Designing a minibinder for ribosomal protein L9, one swap at a time

A tyrosine stands out on this target. It sits on a helix crowded with lysines and glutamates, offering a broad aromatic surface among charges. The target is 50S ribosomal protein L9 from an uncultured Oscillibacter species, a protein of the large ribosomal subunit. No binding was measured for this document: structures and effects alike are computed predictions.

Target sequence: MEATADALNAKKNADAAASYKIEQEKAAARELKKVLESSPVKIFARAGTGGKLFGSVTTKEISEALKAQHNIDLPKNQLSLDEPIKGFGTFEAKAKLYSEITGTVFVQVFEEK
Starting minibinder, 85 residues: SYLEDQVAAYPIPEQIRLTKIFIRKNRRALAAAQARLAEVQAKDDALGEPDEDVRAEIRKLKRRIVVLKHLIRVGKKFLARLQAQ

Predicted complex (target, then binder):
């Protein structure tokens, strides 16, 4: 069936609505990025040999801390670390929020007594 | 927040009304996204081999659900502040 003027107009309107929805989702993702970047997570870990962590801080722990401390639901598979966190201090994790929108989660690792 | 900026010029009663609409709209969108995710997840579970188009849609829906939950939370906090005035 060949396209008609009504069919082409309907497609054009549907494309415009889809584009508007994508822009709304991008705006929401940028808003979440700002909230995330102002919401550092605190993780307490035991010191191992040499003053380093007994293990490492995982994206699962970061995800759980975001939920517990800031009520932010961000699954661990949307988080990534460039390098494993094996010490105390402040570190950064990347959060994939939208196709071109990545947020930074600041992770503060403290020694647990 | 974006919501607060969008309604700041209106009287408080109107800000309350618009914020309730914002929350309701996002709750509807969240329910729809969760229903679609359940549908696509069931399709993925029924496939004998992984399908990347299906897996990509699941990832997209999960990210969208995160964003929608955040927007609802922001809206509810703002509404509470407006009603406490």
């Amino acid at each position: 069936m060949e396209a008609t003027a009504d069919a082409l107009n309907a497609k054009k309107n549907a494309d415009a609505a889809a584009s508007y929805k994508i822009e709304q989702e991008k705006a929401a993702a940028r808003e979440l990025k700002k909230v995330l970047e102002s919401s550092p997570v605190k993780i307490f870990a035991r010191a191992g040999t040499g003053g380093k962590l007994f293990g490492s801080v995982t994206t699962k722990e970061i995800s759980e801390a975001l939920k517990a401390q800031h009520n932010i639901d961000l699954p661990k598979n949307q988080l990534s670390l460039d390098e494993p966190i094996k010490g105390f201090g402040t570190f950064e994790a990347k959060a994939k929020l939208y196709s071109e929108i990545t947020g930074t989660v600041f992770v503060q690792v403290f020694e647990e007594k | 927040s974006y919501l607060e900026d969008q309604v700041a010029a209106y009287p408080i009663p109107e800000q309350i009304r618009l914020t309730k609409i914002f929350i309701r709209k996002n709750r509807r969108a969240l329910a729809a996204a969760q229903a679609r995710l359940a549908e696509v997840q069931a399709k993925d579970d029924a496939l004998g081999e992984p399908d990347e188009d299906v897996r990509a849609e699941i990832r997209k829906l999960k990210r969208r659900i995160v964003v929608l939950k955040h927007l609802i939370r922001v809206g509810k906090k703002f509404l509470a502040r407006l009603q406490a005035q």

The tyrosine is Tyr20. Its helix also carries Lys21, Glu23, Gln24, Glu25, Ala28 and Glu31. Nearby lie a loop with Asp73, Leu74 and Pro75, then Asn77 and Gln78, and a strand with Lys96, Leu97 and Tyr98. The starting binder can't be placed on the target reliably, so its contacts are unknown. Each design below is compared with the parent, the best binder so far.

1. Q: What do S1R, in the binder's leading loop, and R63Y, in its helix 3, do together? One adds a positive charge; the other trades one for an aromatic ring. The old contacts are unknown. A: The pair is a predicted loss, and the parent stays. The new side chains can't be placed reliably either, so contacts offer no explanation.

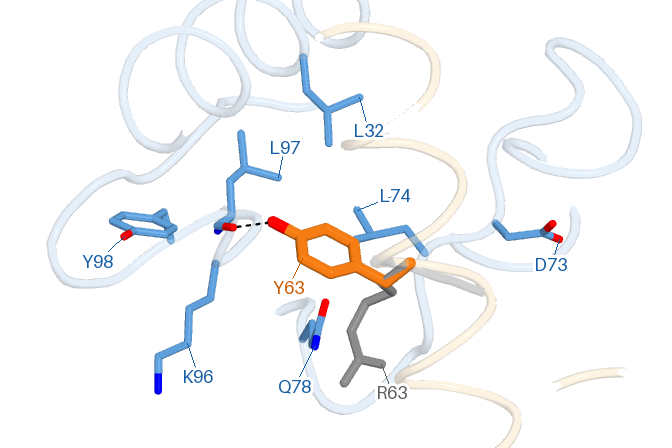
R63Y with the old side chain in gray, the new one in orange and target residues, including Asp73, Gln78 and Tyr98, in blue. The close-ups each come from a single predicted structure, whose polar contacts are dashed; some don't hold up in repeat predictions, and the text doesn't count them.

2. Q: How does the parent respond to S1D in the loop and Y2Q at the start of helix 1? The first adds a negative charge, and the second replaces an aromatic ring with a polar chain. What the old residues touch is unclear. A: Together they are expected to reduce affinity, so neither is kept. With no dependable placement, the cause stays open.

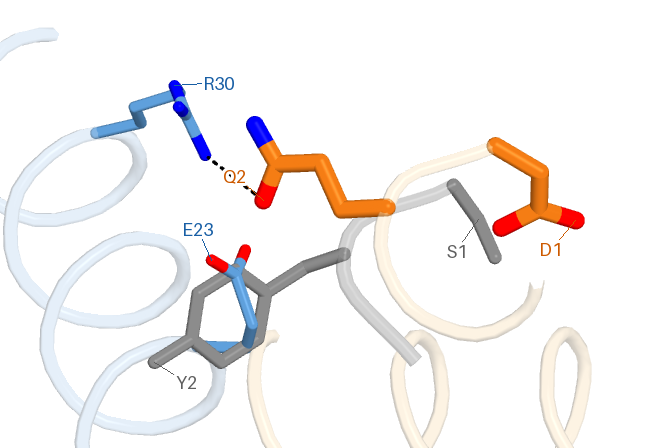
Y2Q and S1D, drawn with target residues Glu23 and Arg30.

3. Q: What if L3T makes helix 1 more polar while R59F makes helix 3 more greasy? Neither original residue has a known contact. A: The model predicts a less stable complex, and the parent carries on unchanged. The new contacts are uncertain too, and the two effects can't be separated.

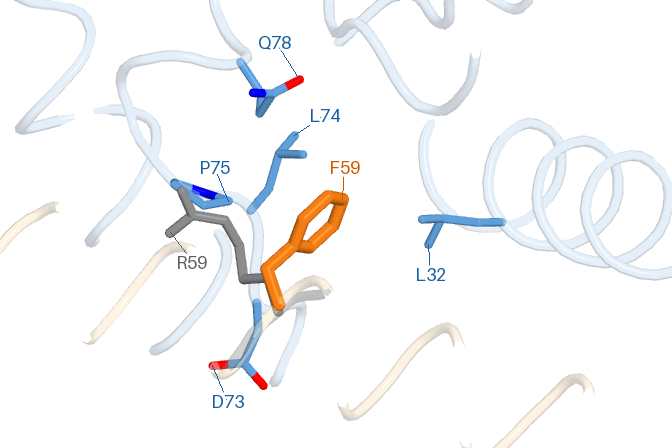
R59F, drawn with target residues including Leu74, Pro75 and Gln78.

4. Q: Can S1D be paired with R73Q, which removes a positive charge from helix 3? Again, the starting contacts are unresolved. A: This is another predicted loss, and both swaps are dropped. No reliable contacts emerge to say why.

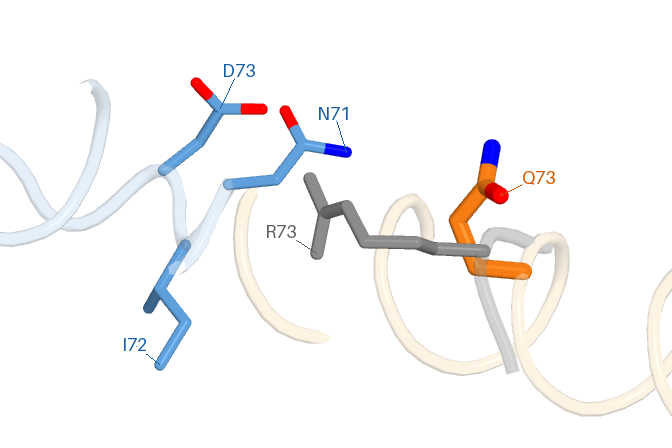
R73Q, drawn with target residues Asn71, Ile72 and Asp73.

5. Q: What follows from R64L, which exchanges charge for a greasy chain, and R73K, which keeps the charge? Both sit in helix 3, with contacts unknown. A: The pair is predicted to destabilize the complex, and the parent is retained. The model gives no trustworthy position for either new side chain.

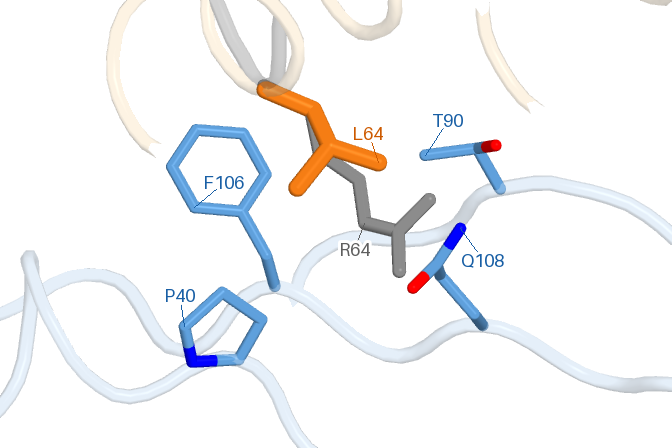
R64L, drawn with target residues Pro40, Thr90, Phe106 and Gln108.

6. Q: What changes with Y2F in helix 1, which only removes a hydroxyl, and F22N in helix 2, which turns an aromatic residue polar? The parent's contacts are still unknown. A: A predicted gain, and both swaps carry forward. Phe2 now packs against the target's Tyr20, Glu23, Gln24 and Ala27, while Asn22 hydrogen-bonds to Gln24. An aromatic ring beside Tyr20 and a polar partner for Gln24 plausibly both help, but the design doesn't separate them.

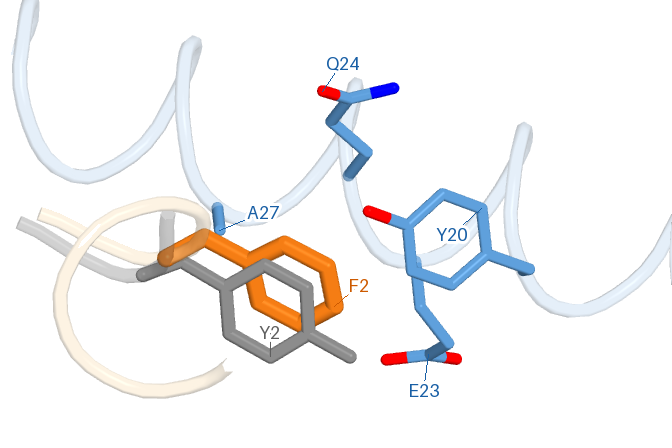
Y2F, drawn with target residues Tyr20, Glu23, Gln24 and Ala27.

7. Q: What happens with Q6K in helix 1 and R64E in helix 3? In the new parent, Gln6 packs on Tyr20. Arg64 packs on and forms a salt bridge with Glu25, though it also lies near the like-charged Lys21. A: Affinity is expected to fall, and the parent holds. Neither new residue has a reliable placement. R64E would set a negative charge where a positive one met Glu25, a likely problem, but Q6K may contribute.

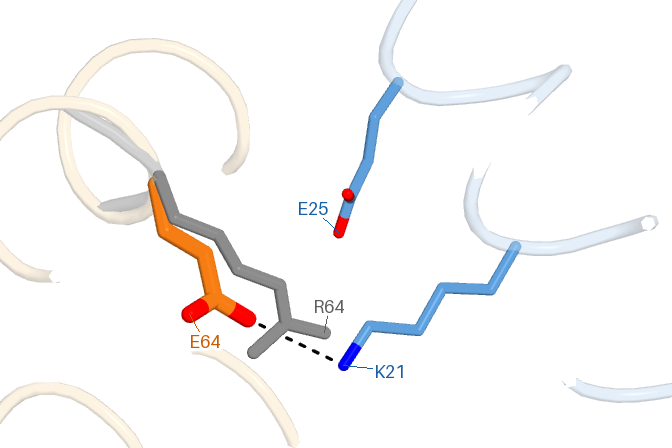
R64E, drawn with target residues Lys21 and Glu25.

8. Q: How do R63M and L71I, both in helix 3, fare? Arg63 packs on Gln78 and Lys96; Leu71 packs on Gln24, Glu25 and Ala28. A: The pair is predicted to stabilize the complex and joins the parent. Met63 now packs on Lys96 and Tyr98, and Ile71 keeps all three of its predecessor's contacts. The binder's Arg73 loses a salt bridge to the target's Asp73, evidently a bearable cost. An uncharged, flexible methionine may suit Tyr98 better, though the credit is shared.

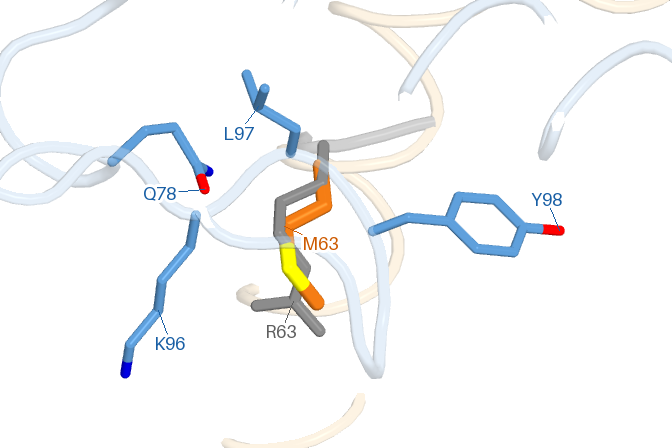
R63M, drawn with target residues Gln78, Lys96, Leu97 and Tyr98.

9. Q: Does I71V, a single swap that shortens the side chain, matter? Ile71 packs on Gln24, Glu25 and Ala28. A: It is a predicted loss, so Ile71 stays. Val71 reaches only Gln24, and a hydrogen bond from the binder's Asn26 to Gln24 disappears as well. The smaller side chain probably fills this spot less well.

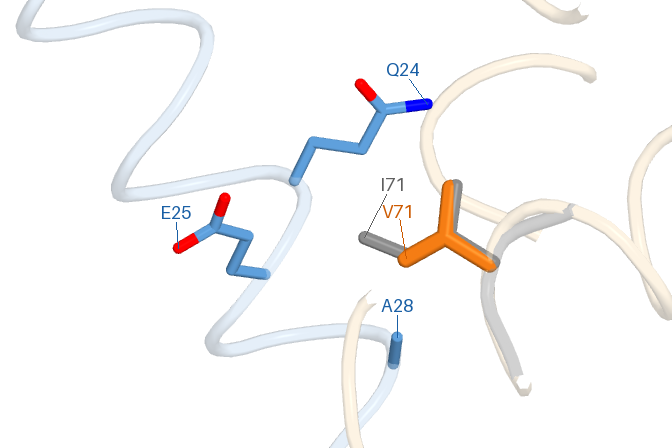
I71V, drawn with target residues Gln24, Glu25 and Ala28.

10. Q: What does S1N do alone, at the loop position where Ser1 makes only slight contact with Glu31? A: The swap is expected to reduce affinity, and Ser1 is kept. Asn1 holds no lasting contact with the target. Losing so faint a touch hardly explains the result.

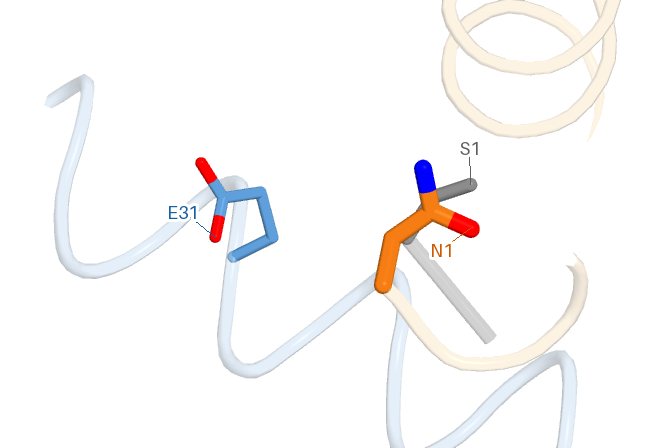
S1N, drawn with target residue Glu31.

11. Q: What if F2H comes along with I71V? Phe2 packs on Tyr20, Glu23, Gln24 and Ala27, and Ile71 on Gln24, Glu25 and Ala28. A: A large predicted loss follows, and both are rejected. Neither new side chain can be placed with confidence. I71V alone costs less, so the more polar histidine probably adds to the damage, though the pair doesn't prove it.

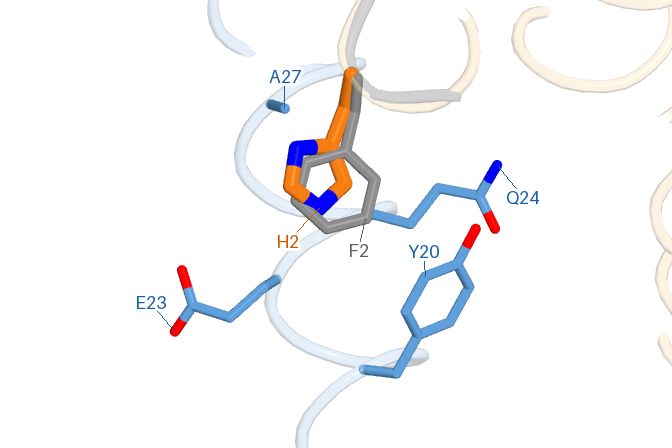
F2H, drawn with target residues Tyr20, Glu23, Gln24 and Ala27.

12. Q: Can V74H, late in helix 3, be tolerated? Val74 makes only glancing contact with Glu31. A: The swap is predicted to destabilize the complex strongly, and Val74 remains. His74 has no steady contact with the target. The loss looks too large for that one faint touch, so the contacts leave it unexplained.

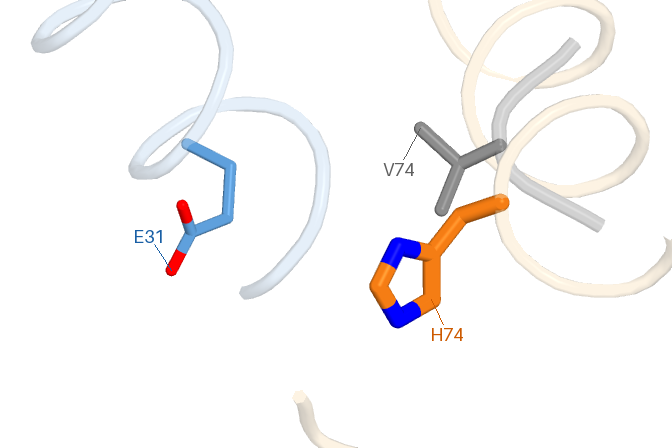
V74H, drawn with target residue Glu31.

13. Q: How do L3I, I71T and V74T act together? Leu3 lightly touches Tyr20 and Gln24, Ile71 packs on Gln24, Glu25 and Ala28, and Val74 grazes Glu31. A: Affinity is expected to drop sharply, and the parent survives. All three new side chains lack a reliable placement. Threonine is more polar than isoleucine, which probably hurts at position 71, but the shares can't be divided.

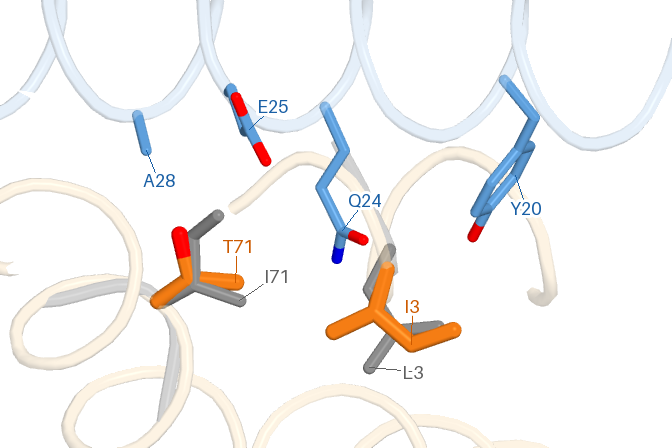
I71T and L3I, drawn with target residues Tyr20, Gln24, Glu25 and Ala28.

14. Q: What do Q6A in helix 1 and V54I in helix 3 do? Gln6 packs on Tyr20, while Val54 has no steady target contact. A: The model foresees a large loss, and neither is adopted. Ala6 no longer holds on to Tyr20, Ile54 touches nothing lasting, and Asn26 loses its hydrogen bond to Gln24. Alanine is probably too short to replace glutamine here, though V54I isn't cleared of blame.

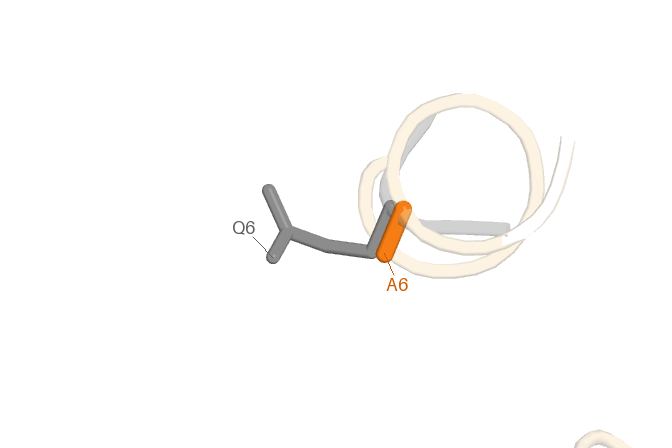
Q6A, with no target residue close enough to be drawn.

15. Q: What does L68D do alone, placing a negative charge in helix 3 where Leu68 only brushes Glu25? A: It is a predicted gain, and Asp68 enters the parent. Asp68 forms a salt bridge with Lys21, despite sitting near the like-charged Glu25. Asn26 gains a hydrogen bond to Lys21, and Arg73 regains its salt bridge to the target's Asp73. Attraction to Lys21 likely outweighs the repulsion.

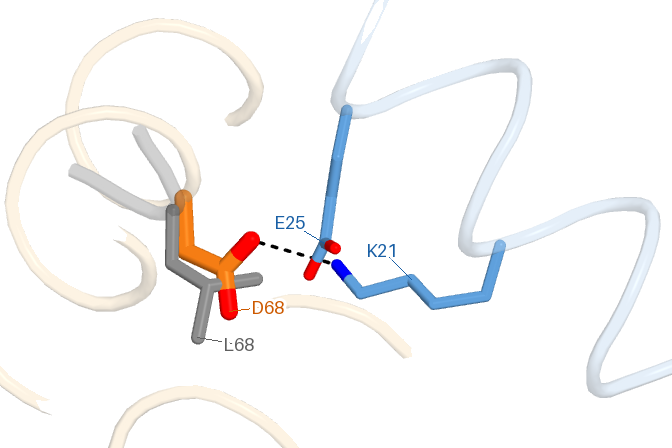
L68D, drawn with target residues Lys21 and Glu25.

16. Q: What if K62H and I71Q change helix 3 together? Lys62 packs on Asn77; Ile71 still packs on Gln24, Glu25 and Ala28. A: The complex is predicted to be far less stable, so the parent keeps both residues. Neither replacement is reliably placed. Polar glutamine probably suits the spot held by Ile71 poorly, but K62H could share the blame.

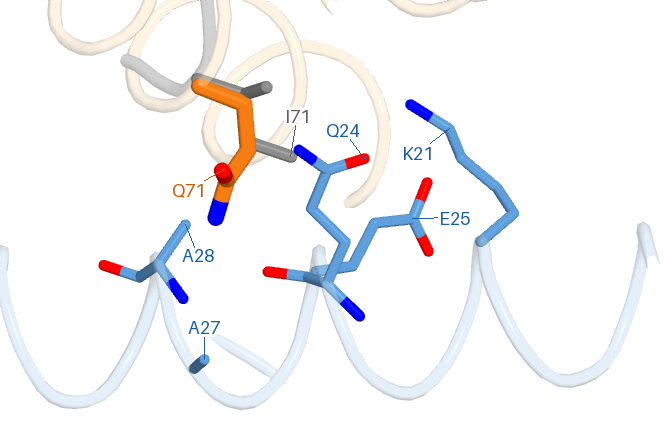
I71Q, drawn with target residues including Lys21, Gln24, Glu25 and Ala28.

17. Q: How does helix 1 take F2L, greasy but not aromatic, with the negatively charged Q6D? Phe2 packs on Tyr20, Glu23, Gln24 and Ala27, and Gln6 on Tyr20. A: A steep predicted loss, and both are discarded. No dependable contacts remain for either. Losing the ring beside Tyr20 may matter, but Q6D changes the same patch.

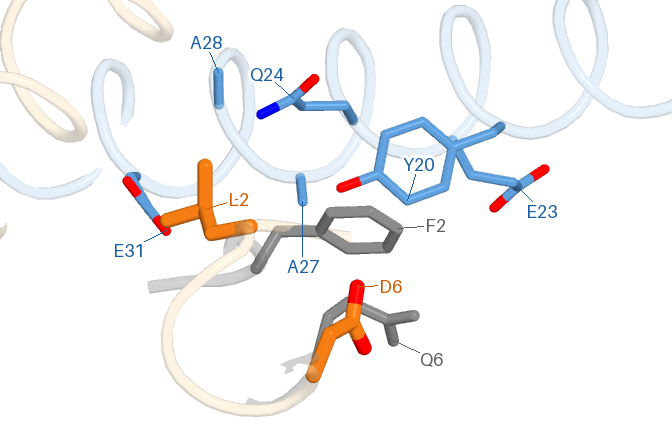
F2L and Q6D, drawn with target residues including Tyr20, Glu23, Gln24 and Ala27.

18. Q: What do K62Q, R64K and V67I do in helix 3? Lys62 packs on Asn77, Arg64 packs on and salt-bridges Glu25, and Val67 packs on Glu25 and Ala29. A: The trio is expected to enhance affinity and is carried forward. Gln62 packs on Pro75 and hydrogen-bonds to Asn77. Lys64 keeps the salt bridge to Glu25, near like-charged Lys21, and Ile67 packs on Glu25 and Tyr98. Met63 shifts from Lys96 and Tyr98 towards Leu74, Arg59 gains contacts with Asn77 and Gln78, and Arg73 loses its salt bridge again. The larger Ile67 may help by reaching Tyr98, but no single swap earns the credit.

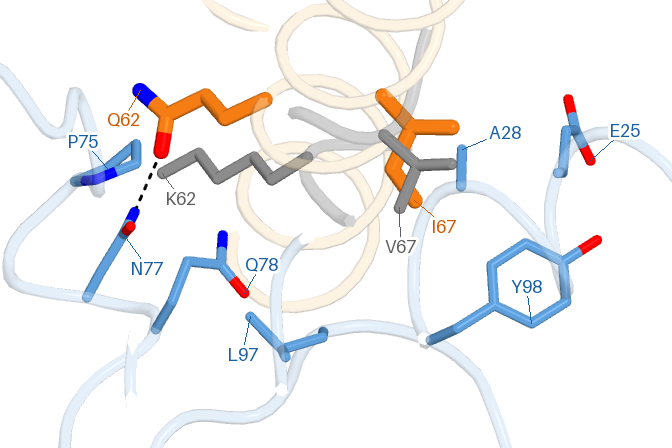
V67I and K62Q, drawn with target residues including Glu25, Pro75, Asn77 and Tyr98.

This last parent is the best design overall, with a large predicted gain over the start and a confidently modelled interface.

Final design: SFLEDQVAAYPIPEQIRLTKINIRKNRRALAAAQARLAEVQAKDDALGEPDEDVRAEIRKLQMKIVIDKHIIRVGKKFLARLQAQ

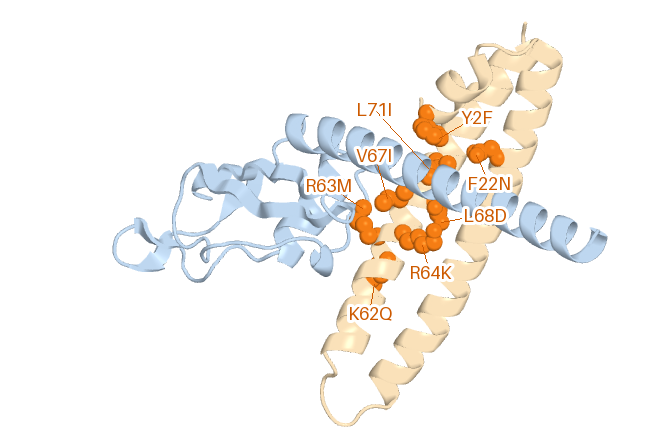
The whole final complex, with the target in pale blue, the binder in pale orange and the side chains that differ from the start as orange spheres.

What this target wants from a binder

The predictions favor a greasy anchor at each end of the helical site. At position 71, isoleucine is the best supported: valine alone loses, and threonine, glutamine and valine also lose in combinations. At position 2, phenylalanine beside Tyr20 is favored; glutamine, histidine and leucine all appear in losing designs, though never alone. Gln6 also seems worth keeping, since lysine, alanine and aspartate each lose there in pairs.

Between the anchors, charge should be matched. Asp68 facing Lys21 is a gain on its own. A positive residue at 64 suits Glu25, while leucine and glutamate there belong to losing pairs. Asn22 and Asn26 offer polar partners to Gln24 and Lys21. Towards the loop and strand, Gln62, Met63 and Ile67 fit the favored model, but each arrived with other swaps.

Avoid histidine at 74 and asparagine at 1: both lose alone, for reasons the contacts don't show. The salt bridge from Arg73 to Asp73 comes and goes among the improving designs, so it looks optional.